# Shaping a minibinder against an SRPBCC family protein

A tryptophan on a strand marks this site on the target, an SRPBCC family protein from Alphaproteobacteria. The site also includes loops bearing phenylalanine and leucine, and a helix that mixes methionines with charged residues. Nothing here comes from an assay: all structures and effects on binding are a model's predictions.

Target sequence: MKAGQSHITSAVVKAEARSVFARMADAQKLHRWSFGTWKTEIGEDGLVRGTSLFDGSSIHLRIDAYETRHIIDYHLGVDPQKLVPRIQVRVVPGEHVGLDSGHSVLTFIAWRSEAMDDDRWRRLTASHEMEVMLIKAMIESGQF

Starting binder, 64 residues: MTKEELVRKLKRLQNKGVSVQIEVEAKVAAGGGNEDTPEVKALKREVASIFKQVVETRAAIFAQ

Backbone model:
């Protein structure tokens, strides 16, 4: 078991931080970019159920978005009563990192759960590497 | 192609892309962090090719 492991990856996106944040916070658009959350359904309490394109497994997700800081916590679990913050997204305005306001930095942070063996963890982190680039590509081509 | 065929293609592409990305990271680690070896460069080109197909396949699915 590899307790305490985390992974971070980022991409520069040619779009303002507010715009990128709004897309990432939208539960109805999660399936447009997420490798692990296909065929999403949103329940009465706002809880999202998704299906992995990798193995067809089900997962429950709650999105807690903090607009003033452009931070999004994705709480995940197979048990909807035991969701934990597994993934965080932060969108940093470009002007805070030496870019102009027409750019932003999209950052994915993941924390390894006790249940993730090495293979599942590597699959998650590699997926995040591809997902940030996918989101960048879709936004910059007008397809998001 | 039908939407169902495109989704099956997307599953294959994403699984393969993840696998090659894992191999990139393993080869970089085995080389002490060197990202410029011919082996790593070839794997990165493969990832880029798969990524382009992922983007195209997703665009085709959501255009319907």
């Amino acid at each position: 078991m590899k307790a305490g492991q985390s992974h971070i990856t980022s991409a520069v996106v040619k779009a303002e931080a507010r715009s990128v944040f709004a897309r990432m916070a939208d539960a109805q658009k999660l399936h447009r970019w997420s490798f692990g959350t296909w065929k999403t359904e949103i329940g009465e309490d706002g809880l999202v159920r998704g299906t992995s394109l990798f193995d067809g497994s089900s997962i429950h997700l709650r999105i807690d978005a903090y607009e003033t800081r452009h931070i999004i916590d994705y709480h995940l679990g197979v048990d909807p009563q035991k969701l934990v913050p597994r993934i965080q997204v932060r969108v940093v305005p470009g002007e805070h990192v030496g870019l102009d306001s027409g750019h932003s930095v999209l950052t994915f942070i993941a924390w390894r759960s006790e249940a993730m063996d090495d293979d599942r963890w590597r699959r998650l982190t590699a997926s995040h590497e591809m997902e940030v680039m996918l989101i960048k590509a879709m936004i910059e081509s007008g397809q998001f | 192609m039908t939407k169902e065929e495109l989704v099956r293609k997307l599953k294959r592409l994403q699984n393969k892309g993840v696998s090659v990305q894992i191999e990139v990271e393993a080869k970089v680690a085995a080389g002490g962090g060197n990202e410029d070896t011919p082996e790593v460069k070839a794997l990165k080109r493969e990832v880029a090719s798969i990524f382009k197909q992922v983007v195209e396949t997703r665009a085709a699915i959501f255009a319907q």

Two binder helices meet the target, and both touch its Trp38. Throughout, target residues take three-letter names and binder residues are spelled out. Each trial makes one mutation in the reference, the best design so far.

## 1. Glutamine 14 to arginine

For binding to the target, glutamine 14 to arginine is predicted to be highly detrimental. On the first helix, glutamine rests against the target's Phe35. Arginine keeps that contact and hydrogen bonds to the backbone of His31 and Ser34, but the pose shifts and the binder's arginine 58 loses its bonds to those same residues. The two arginines may be competing.

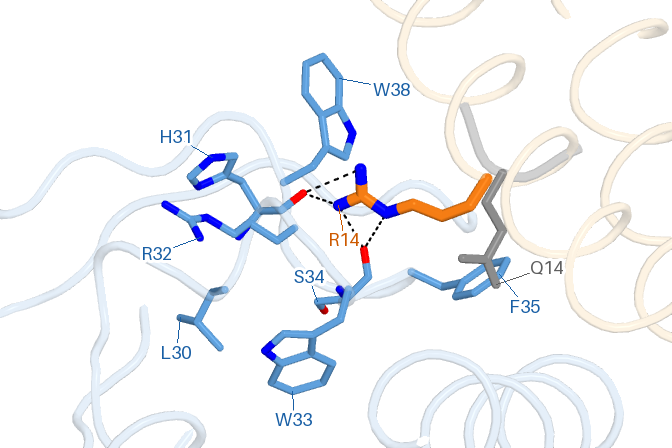
Glutamine 14 (gray) to arginine (orange), with the old binder laid onto the new pose and target residues including His31, Ser34 and Phe35 in blue. The close-ups each come from a single predicted structure, whose polar contacts are dashed; the text counts only contacts that most of the models share.

## 2. Asparagine 15 to tyrosine

Scoring asparagine 15 to tyrosine suggests much poorer binding. Asparagine lies against Phe54 in a target loop, whereas tyrosine finds no lasting partner. Its rigid ring may not fit there.

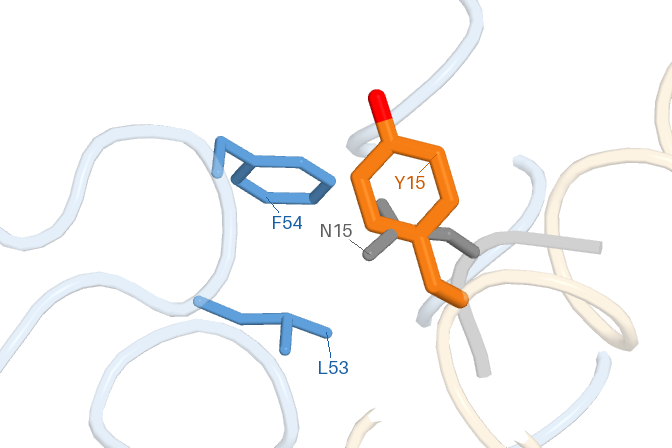
Asparagine 15 to tyrosine, with target Leu53 and Phe54.

## 3. Valine 54 to isoleucine

The model suggests that valine 54 to isoleucine leaves affinity higher than before. On the second helix, valine makes no consistent target contact. Isoleucine, one carbon larger, reaches Phe35 and probably buries more nonpolar surface. This variant becomes the reference.

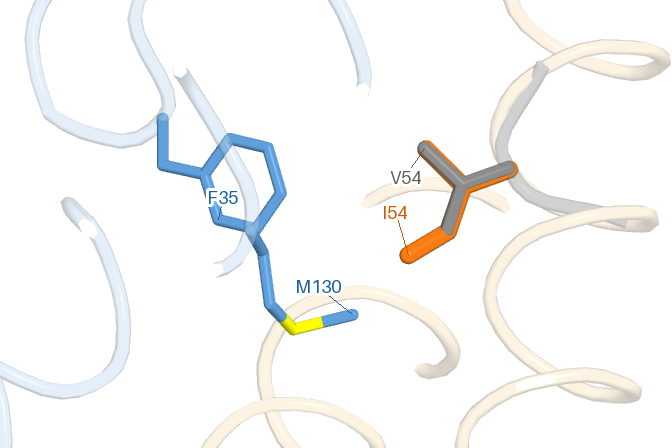
Valine 54 to isoleucine, with target Phe35 and Met130.

## 4. Glutamine 14 to phenylalanine

In the glutamine 14 to phenylalanine variant, predicted binding is far weaker than in the reference. The ring adds Leu53, Phe54 and Ser127 to the existing Phe35 contact. Despite further gains elsewhere, the binder's asparagine 15 loses Phe54, and valine 18 loses both Phe35 and Phe54. The ring may be displacing its neighbors.

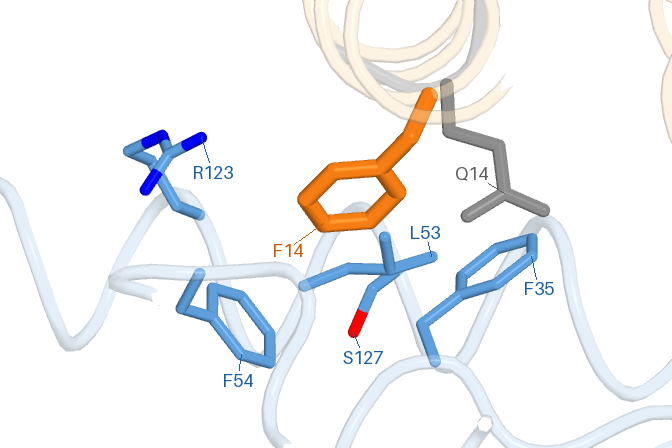
Glutamine 14 to phenylalanine, with target Phe35, Leu53, Phe54 and Ser127.

## 5. Isoleucine 22 to arginine

Next comes isoleucine 22 to arginine, and the prediction is sharply reduced binding. Isoleucine, on the first helix, leans on the target's Arg122. Arginine retains that contact, touches Ala126 and forms a salt bridge with Asp119. Placing a positive charge beside Arg122 may cost more than the bridge returns.

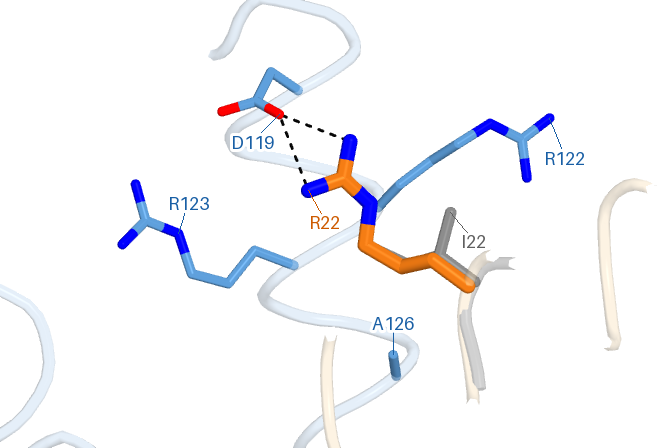
Isoleucine 22 to arginine, with target Asp119, Arg122 and Ala126.

## 6. Arginine 58 to tyrosine

For binding, arginine 58 to tyrosine is computed to be very harmful. From the second helix, arginine hydrogen bonds to the target backbone at His31, Arg32 and Ser34, and lies against Trp33 and Leu134. Tyrosine touches Arg32 and Leu134 but makes none of those bonds, which likely explains the drop.

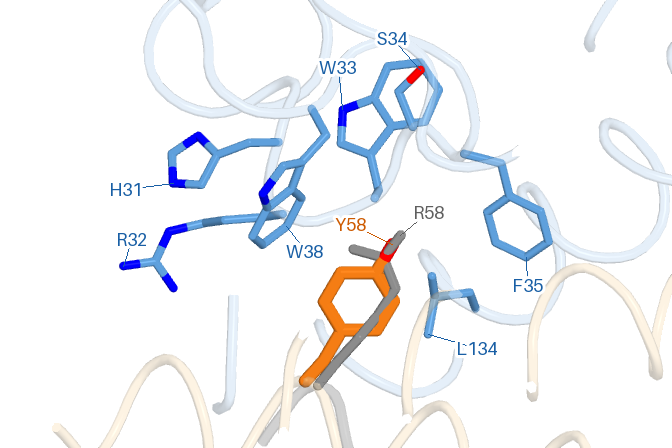
Arginine 58 to tyrosine, with target His31, Arg32, Ser34 and Leu134.

## 7. Arginine 58 to threonine

Scoring arginine 58 to threonine points to much poorer predicted binding. Threonine only grazes Arg32 and Met138. Its hydroxyl can donate a hydrogen bond, but the side chain seems too short to reach the backbone that arginine engages.

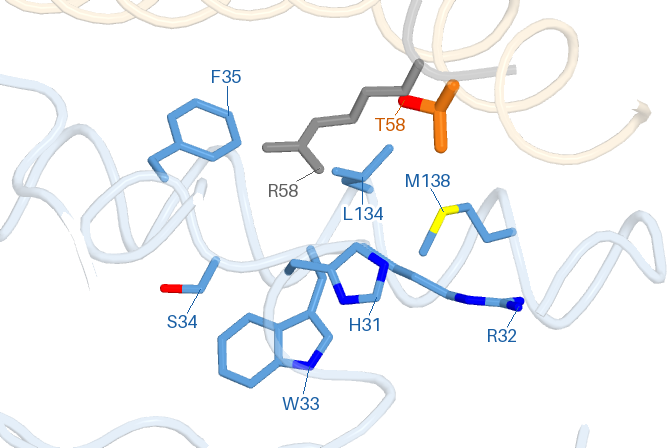
Arginine 58 to threonine, with target Arg32, Leu134 and Met138.

## 8. Arginine 58 to leucine

The model suggests that arginine 58 to leucine leaves affinity far lower. No reliable pose emerges, so the new contacts cannot be read, though a hydrocarbon side chain has no way to replace arginine's hydrogen bonds.

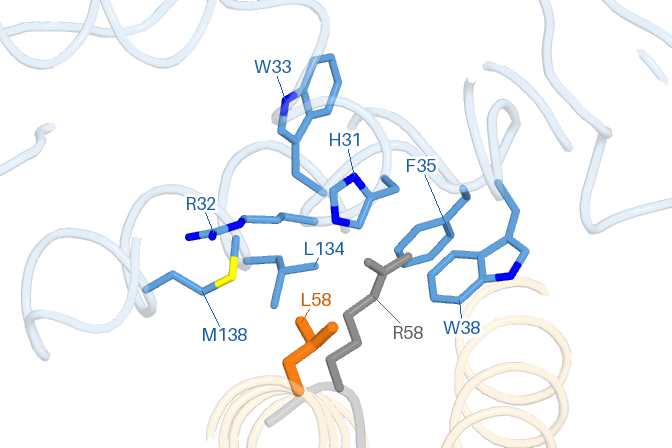
Arginine 58 to leucine, with target His31, Arg32 and Trp33.

## 9. Phenylalanine 51 to leucine

In the phenylalanine 51 to leucine variant, modelled binding is stronger than in the reference. This second-helix phenylalanine touches Met130, Met133, Leu134 and Ala137, of which leucine keeps only Met133 and Leu134. However, the binder's glutamine 21 gains Met130 and its isoleucine 54 gains Leu134, so the smaller side chain may let others settle closer. The mutation joins isoleucine 54 in the reference.

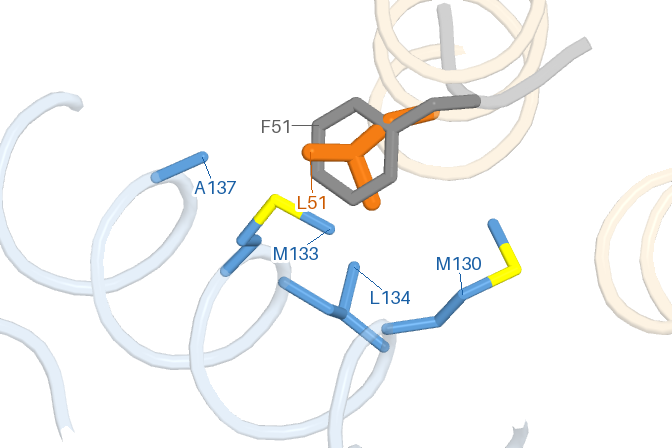
Phenylalanine 51 to leucine, with target Met130, Met133, Leu134 and Ala137.

## 10. Arginine 58 to phenylalanine

For arginine 58 to phenylalanine, the prediction is reduced binding. The ring sits against His31 and Arg32, but arginine's bonds to their backbone disappear, along with its Trp33 and Leu134 contacts. Packing again seems a poor substitute for hydrogen bonding here.

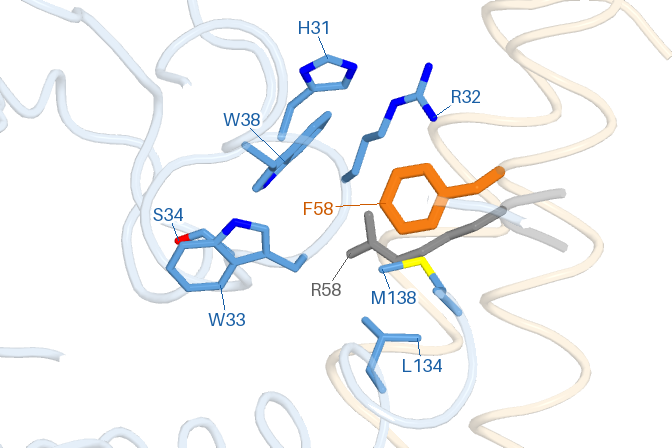
Arginine 58 to phenylalanine, with target His31, Arg32, Trp33 and Leu134.

## 11. Asparagine 15 to methionine

For binding, asparagine 15 to methionine is predicted to be about neutral. Both residues touch Phe54, so flexible methionine apparently fits where tyrosine does not. The reference keeps asparagine.

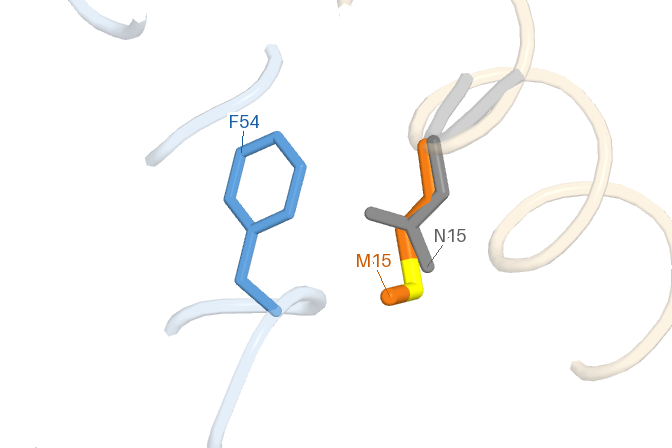
Asparagine 15 to methionine, with target Phe54.

## 12. Glycine 17 to phenylalanine

Scoring glycine 17 to phenylalanine suggests much poorer binding. Glycine, on the first helix, just brushes Met130, while the ring presses on both Met130 and Met133. Other contacts rearrange: some appear, but valine 18 loses Ser127 and arginine 58 loses Trp33. The added bulk may disturb how the binder sits.

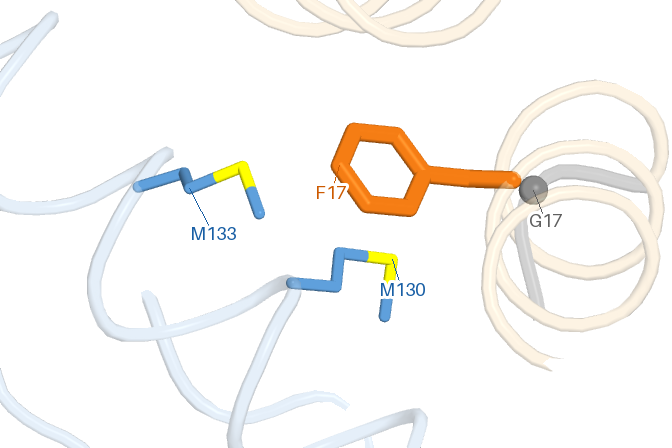
Glycine 17 to phenylalanine, with target Met130 and Met133.

## 13. Glutamine 21 to valine

The model suggests that glutamine 21 to valine leaves affinity roughly where it was. Either side chain meets Ala126, Glu129 and Met130 on the target helix, so the amide seems dispensable. The reference is unchanged.

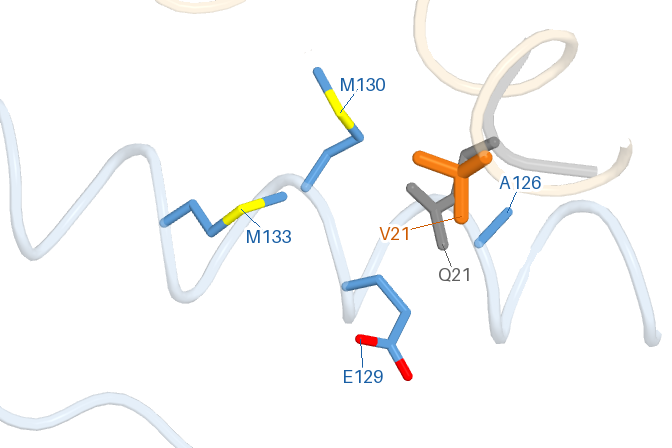
Glutamine 21 to valine, with target Ala126, Glu129 and Met130.

## 14. Glutamine 14 to phenylalanine

In this glutamine 14 to phenylalanine variant, predicted binding is stronger than in the reference. As in trial 4, the ring extends from Phe35 to Leu53, Phe54 and Ser127. Isoleucine 54 picks up Phe35, while lysine 11 loosens from Leu53 and valine 18 loses Phe35 and Ser127.

The only sequence difference from trial 4 is leucine at binder position 51, which therefore reverses the predicted effect. It may leave the interface room to accept the ring, though the contacts do not establish this. Phenylalanine 14 enters the reference.

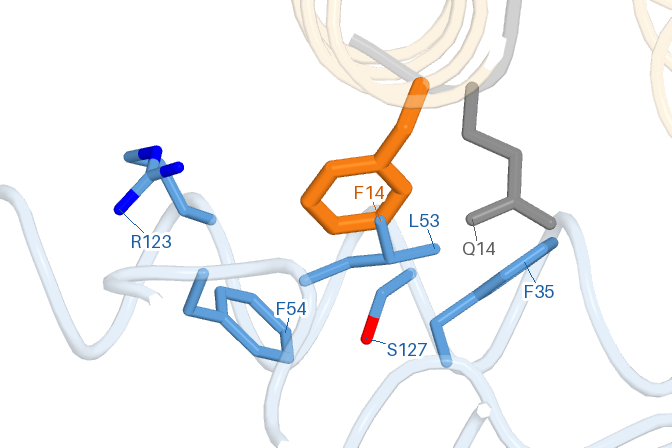
Glutamine 14 to phenylalanine, with target Phe35, Leu53, Phe54 and Ser127.

## 15. Phenylalanine 62 to tryptophan

With phenylalanine 62 to tryptophan, the prediction is little change in binding. Near the end of the second helix, the larger ring keeps His31 but gives up Trp38. Gains elsewhere, such as valine 55 against Leu134, may compensate. Phenylalanine stays.

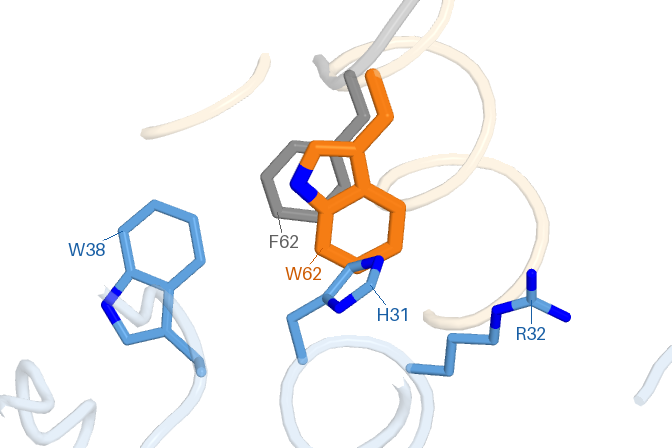
Phenylalanine 62 to tryptophan, with target His31, Arg32 and Trp38.

## 16. Asparagine 34 to aspartate

For binding, asparagine 34 to aspartate is computed to be essentially neutral. Neither residue steadily engages the target from this binder loop, and the reference stands.

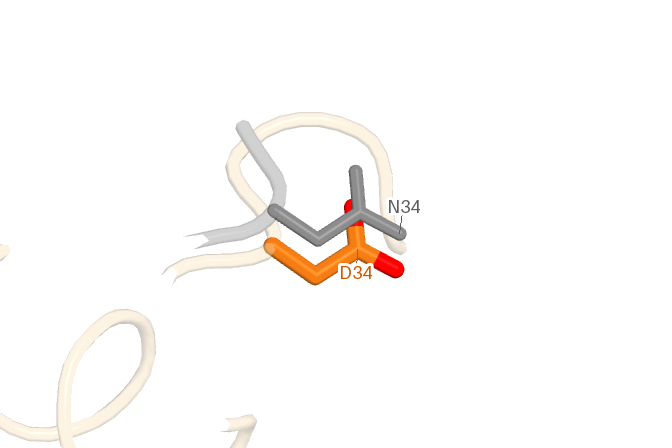
Asparagine 34 to aspartate, with no target residue near enough to draw.

## 17. Lysine 11 to tyrosine

Scoring lysine 11 to tyrosine suggests nearly unchanged binding. Lysine, on the first helix, only skims Leu53. Tyrosine rests on Leu53 and Gly56 and hydrogen bonds to Trp38 and the Ser52 backbone. These richer contacts do not explain the flat result, and the mutation is not kept.

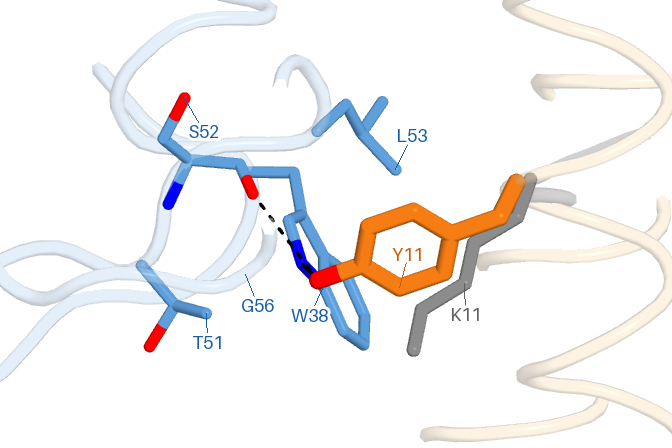
Lysine 11 to tyrosine, with target Trp38, Ser52, Leu53 and Gly56.

## 18. Isoleucine 22 to glutamine

The model suggests that isoleucine 22 to glutamine leaves affinity far lower. Packing against Arg122 gives way to glancing contacts with Arg122, Arg123 and Ala126. Together with trial 5, this hints that a nonpolar side chain suits the spot, perhaps by covering the hydrocarbon stem of Arg122.

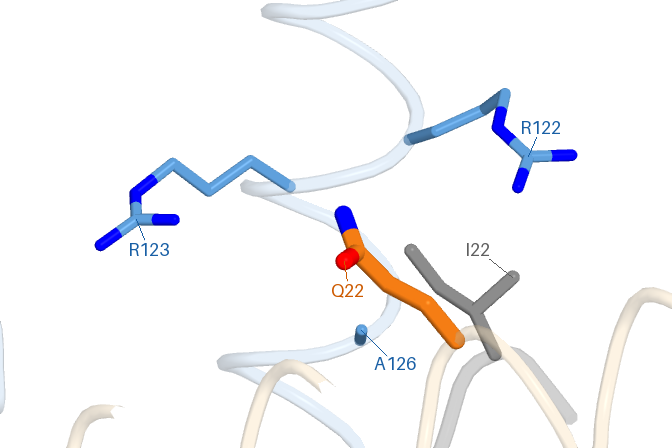
Isoleucine 22 to glutamine, with target Arg122, Arg123 and Ala126.

## 19. Glutamine 21 to phenylalanine

In the glutamine 21 to phenylalanine variant, modelled binding is weaker than in the reference. The ring keeps Ala126 and Glu129 but loses Met130, although two other binder residues gain Met133. Since valine is tolerated, size or shape is a likelier problem than lost polarity.

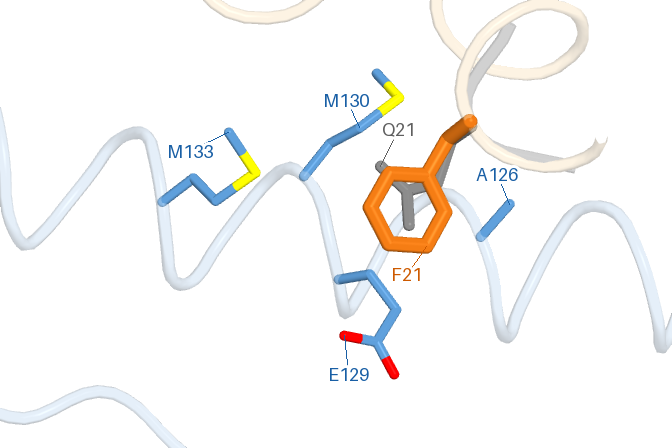
Glutamine 21 to phenylalanine, with target Ala126, Glu129, Met130 and Met133.

## What this target wants

The best design combines valine 54 to isoleucine, phenylalanine 51 to leucine and glutamine 14 to phenylalanine. Its predicted binding is far better than that of the start, and its interface is confidently modelled.

Final sequence: MTKEELVRKLKRLFNKGVSVQIEVEAKVAAGGGNEDTPEVKALKREVASILKQIVETRAAIFAQ

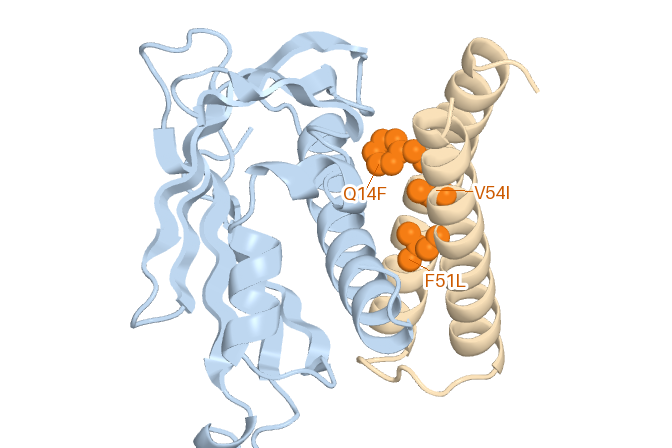
The final complex, with the target pale blue, the binder pale orange and side chains that differ from the start as orange spheres.

The predictions favor arginine at binder position 58, hydrogen bonded to the backbone of His31 and Arg32; every replacement tried fares worse. They also favor well-fitted nonpolar side chains: isoleucine 54 on Phe35, leucine 51 on Met130 and Leu134, and isoleucine 22 on Arg122. Phenylalanine 14 suits the patch of Phe35, Leu53 and Phe54 once leucine 51 is present. Valine 7, leucine 10, isoleucine 61 and phenylalanine 62 cover Trp38, though only the last is tested.

The predictions argue against aromatic rings at binder positions 15, 17 and 21, polar or charged residues at 22, and arginine at 14. Extra contacts alone are a poor guide, and a mutation rejected in one design can be worth retrying after the interface changes.